# Fitting an antibody to a helical face of an A/B barrel protein

A surface that mixes lysines with hydrophobic side chains poses two chemical problems at once. A binder has to cover the nonpolar groups while leaving each charge either in water or beside a polar partner. An antibody Fv faced such a site, a largely helical one, on a stress-response A/B barrel domain-containing protein from Lentisphaera.

Target sequence: MKKLLFLCVVLLFVSCQSNRQPDPRIVHVVLTWLNEPTNEKHRNMVIKASEEFLKIPGVLDVGVGIPLMSDRDIVDDSFDVGIFLTFKTEEDLQAYIDHPDHQATVKLILKPLVKKIKVYDIVDL

Starting design: VH: EVQLLESGPELVRLGASVKVSCKASGYEDAGDDVYWVKQSHGKSLEWIGYIDEVFDDISYNQKFKGKATLTVDKSSSTAFMHLNSLTSEDSAVYYCARFEYQSSDVYEMAYWGQGTSVTVSS VL: DIVMTQAAPSVPVTPGESVSISCRSSKSLYFGDLQSYLYWFLQRPGQSPQLLIYRGSNLASGVPDRFSGSGSGTAFTLRISKVEAEDVGVYYCMQVYSITDTFGGGTKLDVK

A model of the two together, with the target as the first chain:
Amino acid sequence: MKKLLFLCVVLLFVSCQSNRQPDPRIVHVVLTWLNEPTNEKHRNMVIKASEEFLKIPGVLDVGVGIPLMSDRDIVDDSFDVGIFLTFKTEEDLQAYIDHPDHQATVKLILKPLVKKIKVYDIVDL
Amino acid sequence: EVQLLESGPELVRLGASVKVSCKASGYEDAGDDVYWVKQSHGKSLEWIGYIDEVFDDISYNQKFKGKATLTVDKSSSTAFMHLNSLTSEDSAVYYCARFEYQSSDVYEMAYWGQGTSVTVSS
Amino acid sequence: DIVMTQAAPSVPVTPGESVSISCRSSKSLYFGDLQSYLYWFLQRPGQSPQLLIYRGSNLASGVPDRFSGSGSGTAFTLRISKVEAEDVGVYYCMQVYSITDTFGGGTKLDVK
């Protein structure tokens, strides 16, 4: 009786770690420098626009935020808004790049507000 | 004040190439994107393409793919359009333009070059 | 590509009268805020185009308030009240929603 109860508790803990999403293989990182870094309205527009990229087919996850400031010289904390997106395949990344909603967001919101970007595409092996 | 100065008129031979320049001066080049527009005599405006070096973004009207090549020299704030294999149908006025799209605190502005006349002779 | 259509190639008008110029798009030009990403330009004879209206209804700096833009989504109107002789030229609508910006065919204002 006690051994059977212990086994049931262990099985319940194992089942709580079920995976719900496919593993992403492509990470698309975009660092942006604003034309007016102290303009919180502009910063919020970039953040809100970037969050909407999650609605584009093939985008698995979107993270948007500000730099974590650091005293370490190797940490580039000079950007104003950082964005990362994840995809299953390189084809999904390309479809996102070519998607009309992404292109409209870049043209109508990001380009007017951003003076510099840096992009890193990473294959998660 | 942003001003766009295009290169002067070009008279070129059939089958040759031409390079039109567009130099920006004044305030920051808004968005760093440059649009190119063709207007044949007595005809409407026709979009050629645009280039944006901040976003590393080049787009062409399908009609001009292979005909036009857009580049930017950031150090001189000058955009270029190269037209190859010229025919009489390439005779037109060519405009460069920059557009500032509104954010909540910025008024919309549009800046046009004066136009570059290209005449293709046989 | 988004097709922009100006059905009237010219519109006659007498100075002092009002006129409307129409433009239609093949797709909605709304993006995120109920504004339509449609521009109106005037090209006077021998000149570069001049911005009149941005995002459907906003008057560009230095443009007289006798110009106004209206419309929604796919159907747009430029209105000119009390037309003046200096208003002569060709009026173009342009969508800036897609990466492949497109112009309407133009409407000539034929001031009598």

All structures and effects described here were computed by a prediction model, and binding was never measured. Numbering runs sequentially along each chain. Antibody residues are labelled heavy or light, and all others belong to the target.

## The contacts around target Lys107

The first mutant carried light Phe31Val + Ser98Gln + Ile99Thr. Light Phe31 had covered target Ala104, Thr105, Leu108 and Ile109, the backbone of light Ser98 had hydrogen-bonded to Lys107, and light Ile99 had rested against Gln103. Predicted affinity was much lower, and no reliable complex emerged. Valine may have been too small to replace the ring, though any of the substitutions could have contributed.

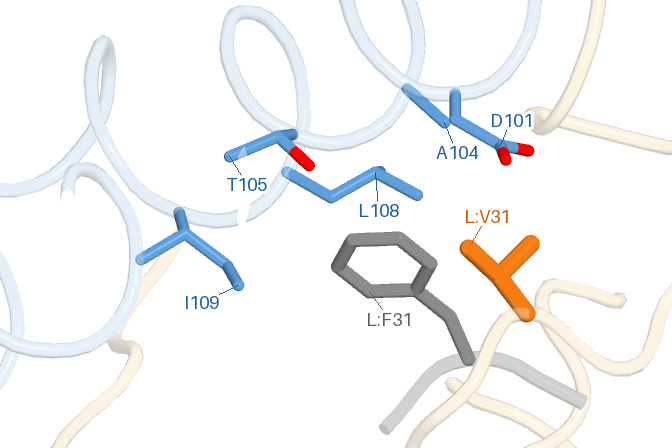
Light Phe31Val, with the old side chain gray, the new one orange, and target residues including Ala104, Thr105, Leu108 and Ile109 blue. Here and below, any dashes link polar atoms that lie close in one sampled model; the text follows the consensus of the predictions, so the two can differ.

Heavy Tyr35Asp + light Asp101Trp, also made from the starting design, replaced a tyrosine that grazed target Lys107 and an aspartate that formed a salt bridge with it. Predicted affinity decreased. The binding geometry was uncertain, but tryptophan plausibly deprived the lysine of a polar partner.

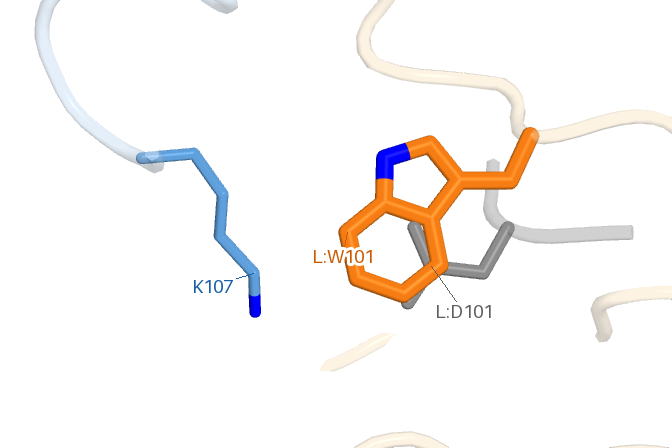
Light Asp101Trp beside target Lys107.

In heavy Val106Leu + heavy Tyr107Trp + light Asp101Asn, the same salt-bridging aspartate changed along with two residues that had no stable target contact. Predicted affinity increased greatly, making this the best design so far. Heavy Leu106 reached target His42, Met45 and Leu113, light Asn101 hydrogen-bonded to Lys107, and heavy Trp107 found no lasting partner. Elsewhere, heavy Asp33 gained a salt bridge to Lys111 and light Tyr97 settled against Leu108. Leucine's longer reach was a likely contributor, although it was not tested alone.

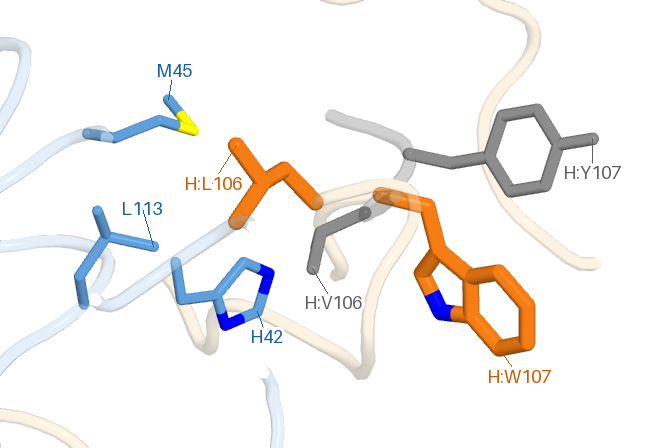
Heavy Val106Leu + Tyr107Trp with target His42, Met45 and Leu113.

## The hydrophobic patches

The next mutant added heavy Phe55Tyr + light Val96Gln + light Tyr97Glu to that design. Heavy Phe55 had nestled among target Val106, Leu110, Lys111, Val114 and Ile117, the light Val96 backbone had bonded to Lys107, and light Tyr97 had touched Leu108. Predicted affinity decreased sharply, and the antibody could not be placed with confidence. Bringing polar groups to these largely nonpolar surroundings was probably costly.

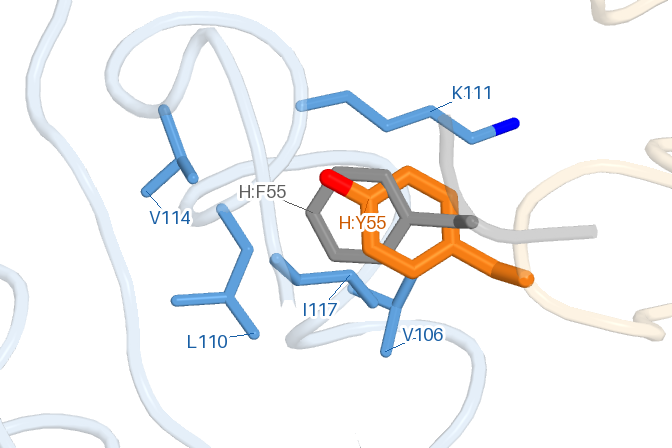
Heavy Phe55Tyr among target Val106, Leu110, Lys111, Val114 and Ile117.

Heavy Tyr101Phe + heavy Leu106Ile + light Ser98Ile altered, respectively, the contact with target Pro112, the cover over His42, Met45 and Leu113, and a backbone partner of Lys107. The result was a much lower predicted affinity. Heavy Phe101 and light Ile98 preserved their contacts, but heavy Ile106 no longer held its patch. Like valine, isoleucine branches close to the backbone, which may have limited its reach.

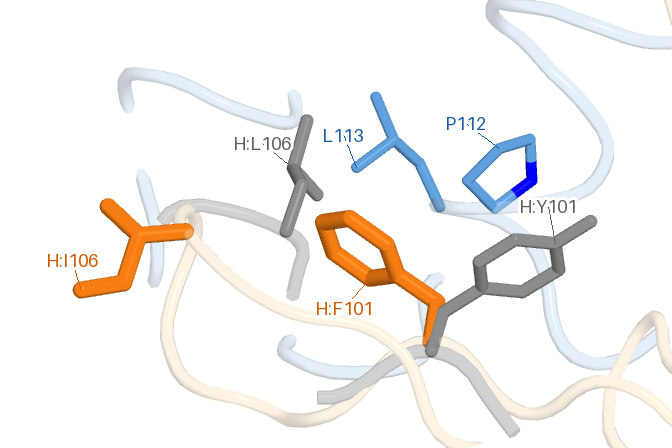
Heavy Leu106Ile + Tyr101Phe near target Pro112 and Leu113, with the old binder superimposed on the new pose.

Heavy Tyr50Asp + light Phe31Leu + light Ser98Tyr replaced a tyrosine at the fringe of target Lys107 and Lys111, the ring spanning the helix, and the serine whose backbone met Lys107. Predicted affinity was lower. Light Leu31 retained only Ile109, heavy Asp50 made no stable contact, and light Tyr98 kept the backbone bond. Some new packing appeared elsewhere, but perhaps too little to offset the reduced helix coverage and the loss of the heavy Asp33 salt bridge and light Tyr97 contact.

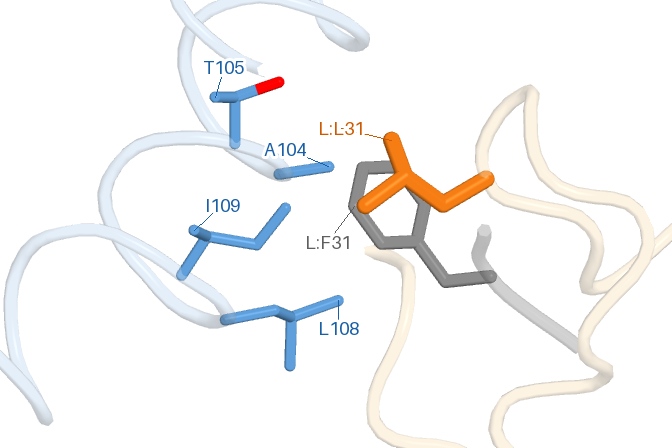
Light Phe31Leu with target Ala104, Thr105, Leu108 and Ile109.

Heavy Leu106Trp + light Phe31Asn + light Val96Glu changed the leucine on the target Met45 patch, the same helix-spanning ring, and another backbone partner of Lys107. A large decrease in predicted affinity followed. With no dependable structure, crowding by tryptophan and lost nonpolar contact at light position 31 remained conjectures.

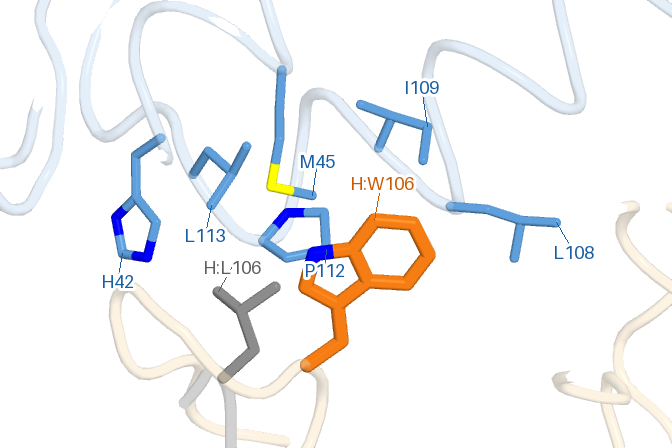
Heavy Leu106Trp, overlaid on the earlier design's pose, near target His42, Met45, Pro112 and Leu113.

In heavy Ala30Asn + light Tyr37Ile + light Asn101Trp, the alanine had lacked a regular partner, the tyrosine had leaned on target Leu108, and the asparagine had bonded to Lys107. Predicted affinity was far lower, and the complex was poorly defined. Both mutants containing light Trp101 had now fared badly, suggesting that a bulky ring was ill suited beside the lysine.

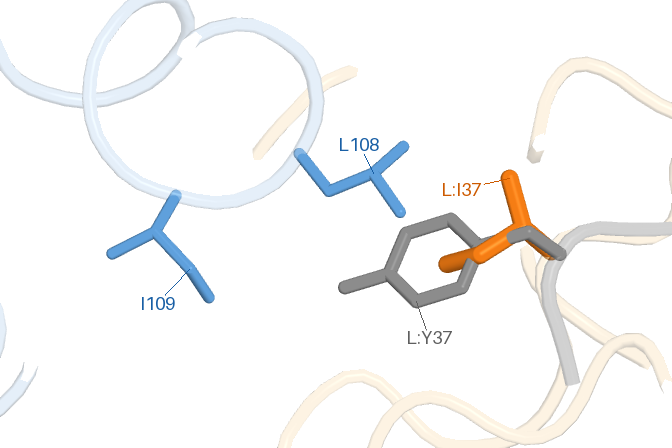
Light Tyr37Ile, overlaid on the earlier design's pose, beside target Leu108 and Ile109.

Heavy Ser103Pro + Leu106Phe exchanged a serine that brushed target Glu36 and His42 and the leucine lying on His42, Met45 and Leu113. Predicted affinity decreased. Heavy Pro103 packed against Glu36, while heavy Phe106 kept His42 and Met45 but lost Leu113. The flat ring may have fitted less well, or proline may have constrained the loop unfavorably.

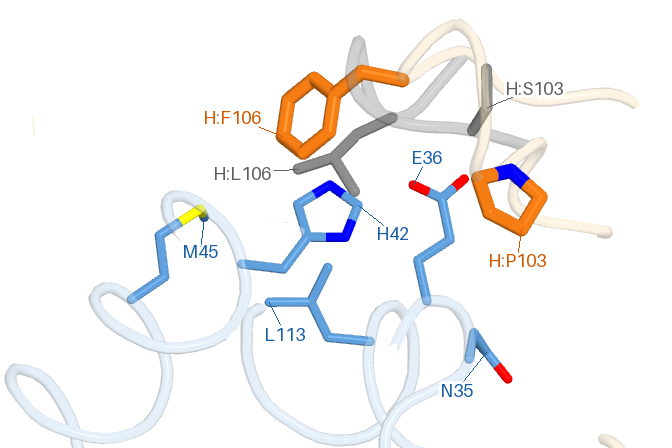
Heavy Leu106Phe + Ser103Pro with target Glu36, His42, Met45 and Leu113.

## The lysine partners and their neighbors

Heavy Asp33Gln + heavy Tyr35Gly + light Val96Ser replaced a salt-bridge partner of target Lys111, a marginal neighbor of Lys107, and a valine whose backbone bonded to Lys107. Predicted affinity was higher, and this mutant became the best design so far. Light Ser96 added a side-chain hydrogen bond to Lys107 while keeping the backbone one. Neither new heavy residue engaged the target, and some packing on Gln103, Lys111 and Lys116 disappeared. The added bond may have helped, but the contacts did not fully explain the gain.

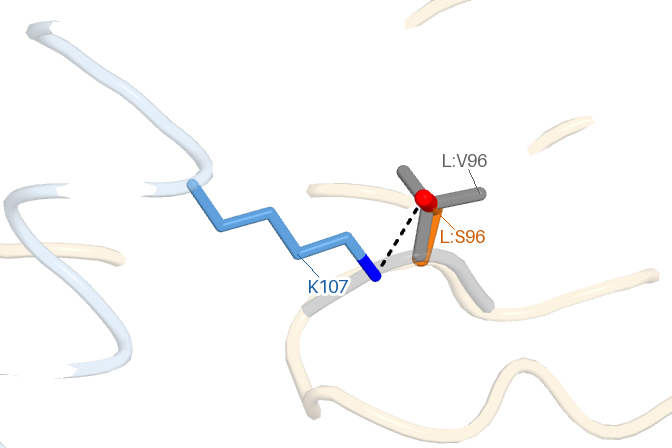
Light Val96Ser beside target Lys107.

On this background came heavy Tyr101Ser + heavy Ser103Glu + light Phe31His. The tyrosine had covered target Pro112, the serine had skimmed Glu36 and His42, and the phenylalanine had touched Ala104, Leu108 and Ile109. Predicted affinity decreased steeply. Heavy Ser101 scarcely reached Pro112, heavy Glu103 only grazed Lys41, and light His31 lost Ala104. Diminished ring packing probably outweighed the contacts regained by heavy Asp52 and heavy Val54.

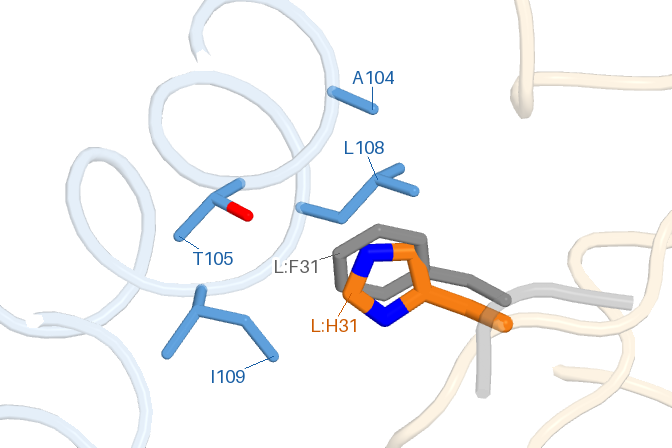
Light Phe31His with target Ala104, Thr105, Leu108 and Ile109.

Heavy Asp29Tyr + light Asp33Leu removed two aspartates with no persistent target contact. Predicted affinity was lower. Neither replacement engaged the target, although light Tyr97 left Leu108 and the heavy chain gained contacts with Lys111 and Lys116. These shifts offered no clear explanation, but the aspartates might have attracted the lysine-rich site from a distance.

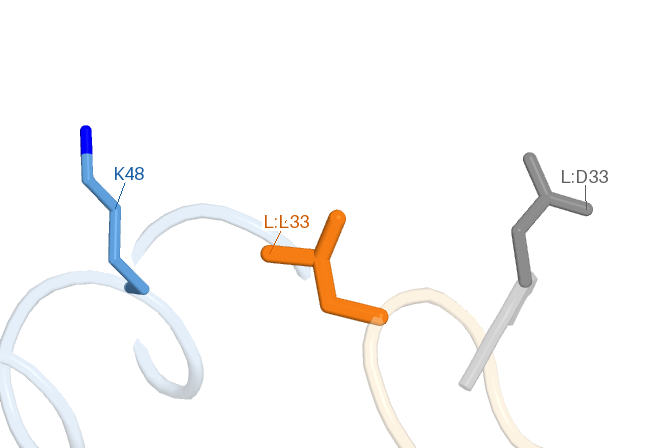
Light Asp33Leu and target Lys48, with the old binder superimposed on the new pose.

Heavy Phe55Ile + light Leu34Lys + light Tyr37Arg changed the ring seated by target Leu110, Val114 and Ile117, a leucine just touching Ile109, and the tyrosine on Leu108. This mutant had a much lower predicted affinity and no trustworthy docked arrangement. Losing the ring and placing positive charges by nonpolar residues were both plausible causes.

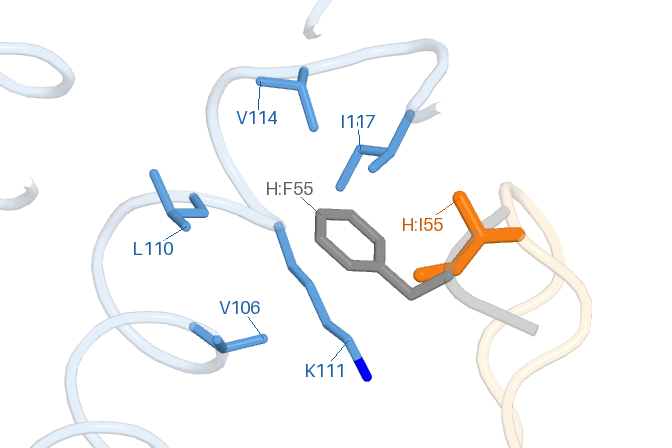
Heavy Phe55Ile among target Val106, Leu110, Lys111, Val114 and Ile117.

## The face around target Leu108 and the interface rim

In light Gly32Lys + Ser96Ile, the glycine had made no stable contact, whereas the serine had held target Lys107 through both backbone and side chain. Predicted affinity increased, and the pair was carried into the best design so far. Light Ile96 kept the backbone bond and packed against Leu108, while light Lys32 lay loosely near Ala49, Glu52 and Thr105. Light Leu34 also closed onto Ile109, and heavy Asp52 onto Lys111. The added packing seemed to repay the lost hydrogen bond, though neither substitution was isolated.

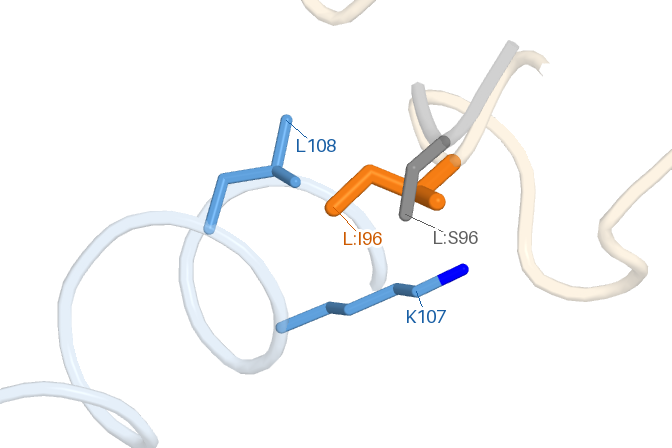
Light Ser96Ile beside target Lys107 and Leu108.

Heavy Asp29Tyr + heavy Gly31Asn + light Asp33Leu then altered three residues without lasting target contacts. Predicted affinity was far lower. Heavy Asn31 bonded to the backbone of target Lys111 and other heavy-chain contacts formed, but light Leu34 lost its packing on Ile109. Removal of negative charge was again a possible cause.

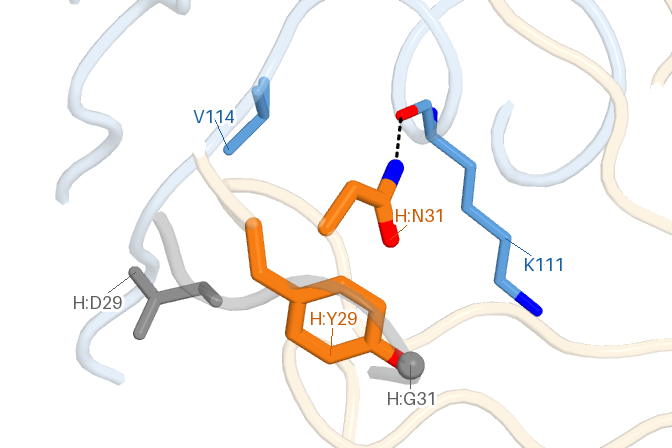
Heavy Gly31Asn + Asp29Tyr near target Lys111 and Val114, with the old binder superimposed on the new pose.

Heavy Asp29Tyr + heavy Tyr101Ser + light Phe31His replaced one noncontacting aspartate, the ring on target Pro112, and the ring across Ala104, Thr105, Leu108 and Ile109. Predicted affinity decreased greatly. Light His31 hydrogen-bonded to Thr105 but lost Ala104, and heavy Ser101 hardly met Pro112. As in the earlier mutant with these two ring substitutions, gains elsewhere apparently could not replace the lost packing.

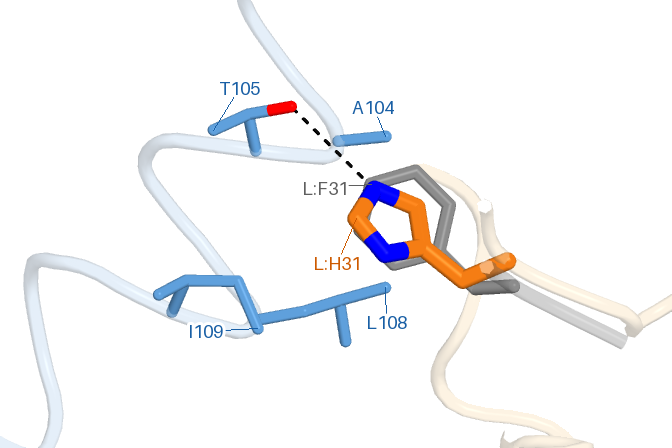
Light Phe31His against target Ala104, Thr105, Leu108 and Ile109.

Light Lys32Gly + Tyr97Phe + Ser98Lys changed the lysine loosely adjoining target Glu52, a tyrosine on Leu108, and a backbone partner of Lys107. Predicted affinity was much lower. Light Phe97 and light Lys98 preserved their contacts, but light Gly32 had none and light Leu34 slipped off Ile109. These changes seemed small for so large an effect, and repulsion between light Lys98 and target Lys107 may have contributed.

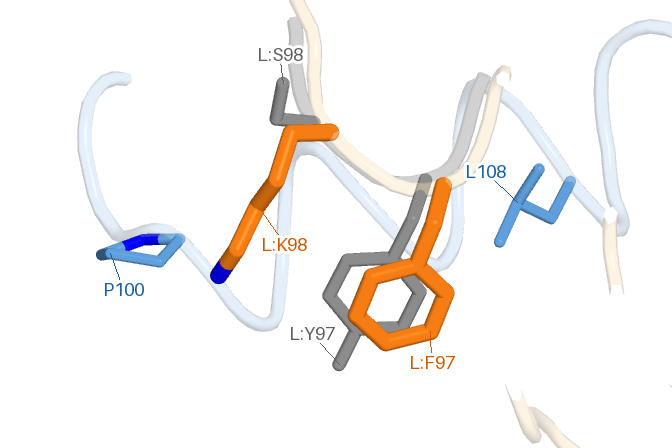
Light Tyr97Phe + Ser98Lys with target Pro100 and Leu108.

## The whole interface

The best design overall combined heavy Asp33Gln + Tyr35Gly + Val106Leu + Tyr107Trp with light Gly32Lys + Val96Ile + Asp101Asn. Its predicted affinity was much higher than that of the starting design, and its interface was modelled with confidence.

Final design: VH: EVQLLESGPELVRLGASVKVSCKASGYEDAGDQVGWVKQSHGKSLEWIGYIDEVFDDISYNQKFKGKATLTVDKSSSTAFMHLNSLTSEDSAVYYCARFEYQSSDLWEMAYWGQGTSVTVSS VL: DIVMTQAAPSVPVTPGESVSISCRSSKSLYFKDLQSYLYWFLQRPGQSPQLLIYRGSNLASGVPDRFSGSGSGTAFTLRISKVEAEDVGVYYCMQIYSITNTFGGGTKLDVK

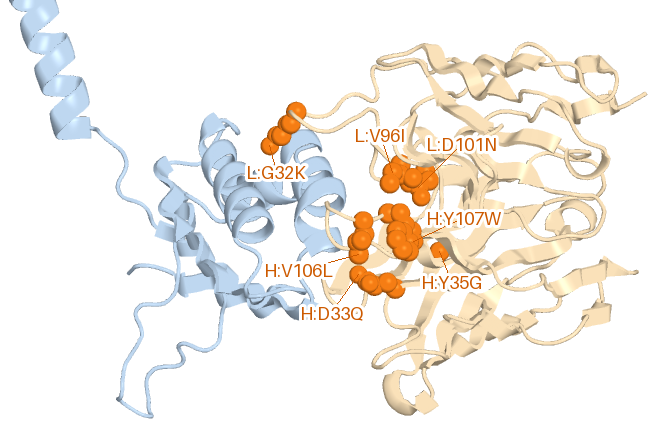
The final complex, with the target pale blue, the binder pale orange, and side chains that differ from the start as orange spheres.

The predictions favored aromatic cover for the target's nonpolar surface: heavy Phe55 by Leu110, Val114 and Ile117, heavy Tyr101 on Pro112, and light Phe31 across the helix. Light Tyr37, light Ile96 and light Tyr97 surrounded Leu108, and light Leu34 met Ile109. Leucine was preferred at heavy position 106, although its packing was not among the final model's firm contacts.

For the lysines, the predictions favored compact polar partners. Heavy Asp52 and heavy Asp57 paired with target Lys111, while light Asn101 and the backbone at light positions 96 and 98 held Lys107.

They disfavored shrinking the contact rings or making them more polar, putting tryptophan at light position 101, and removing heavy Asp29 and light Asp33. Because every mutant combined substitutions, each of these single-position preferences remained an inference.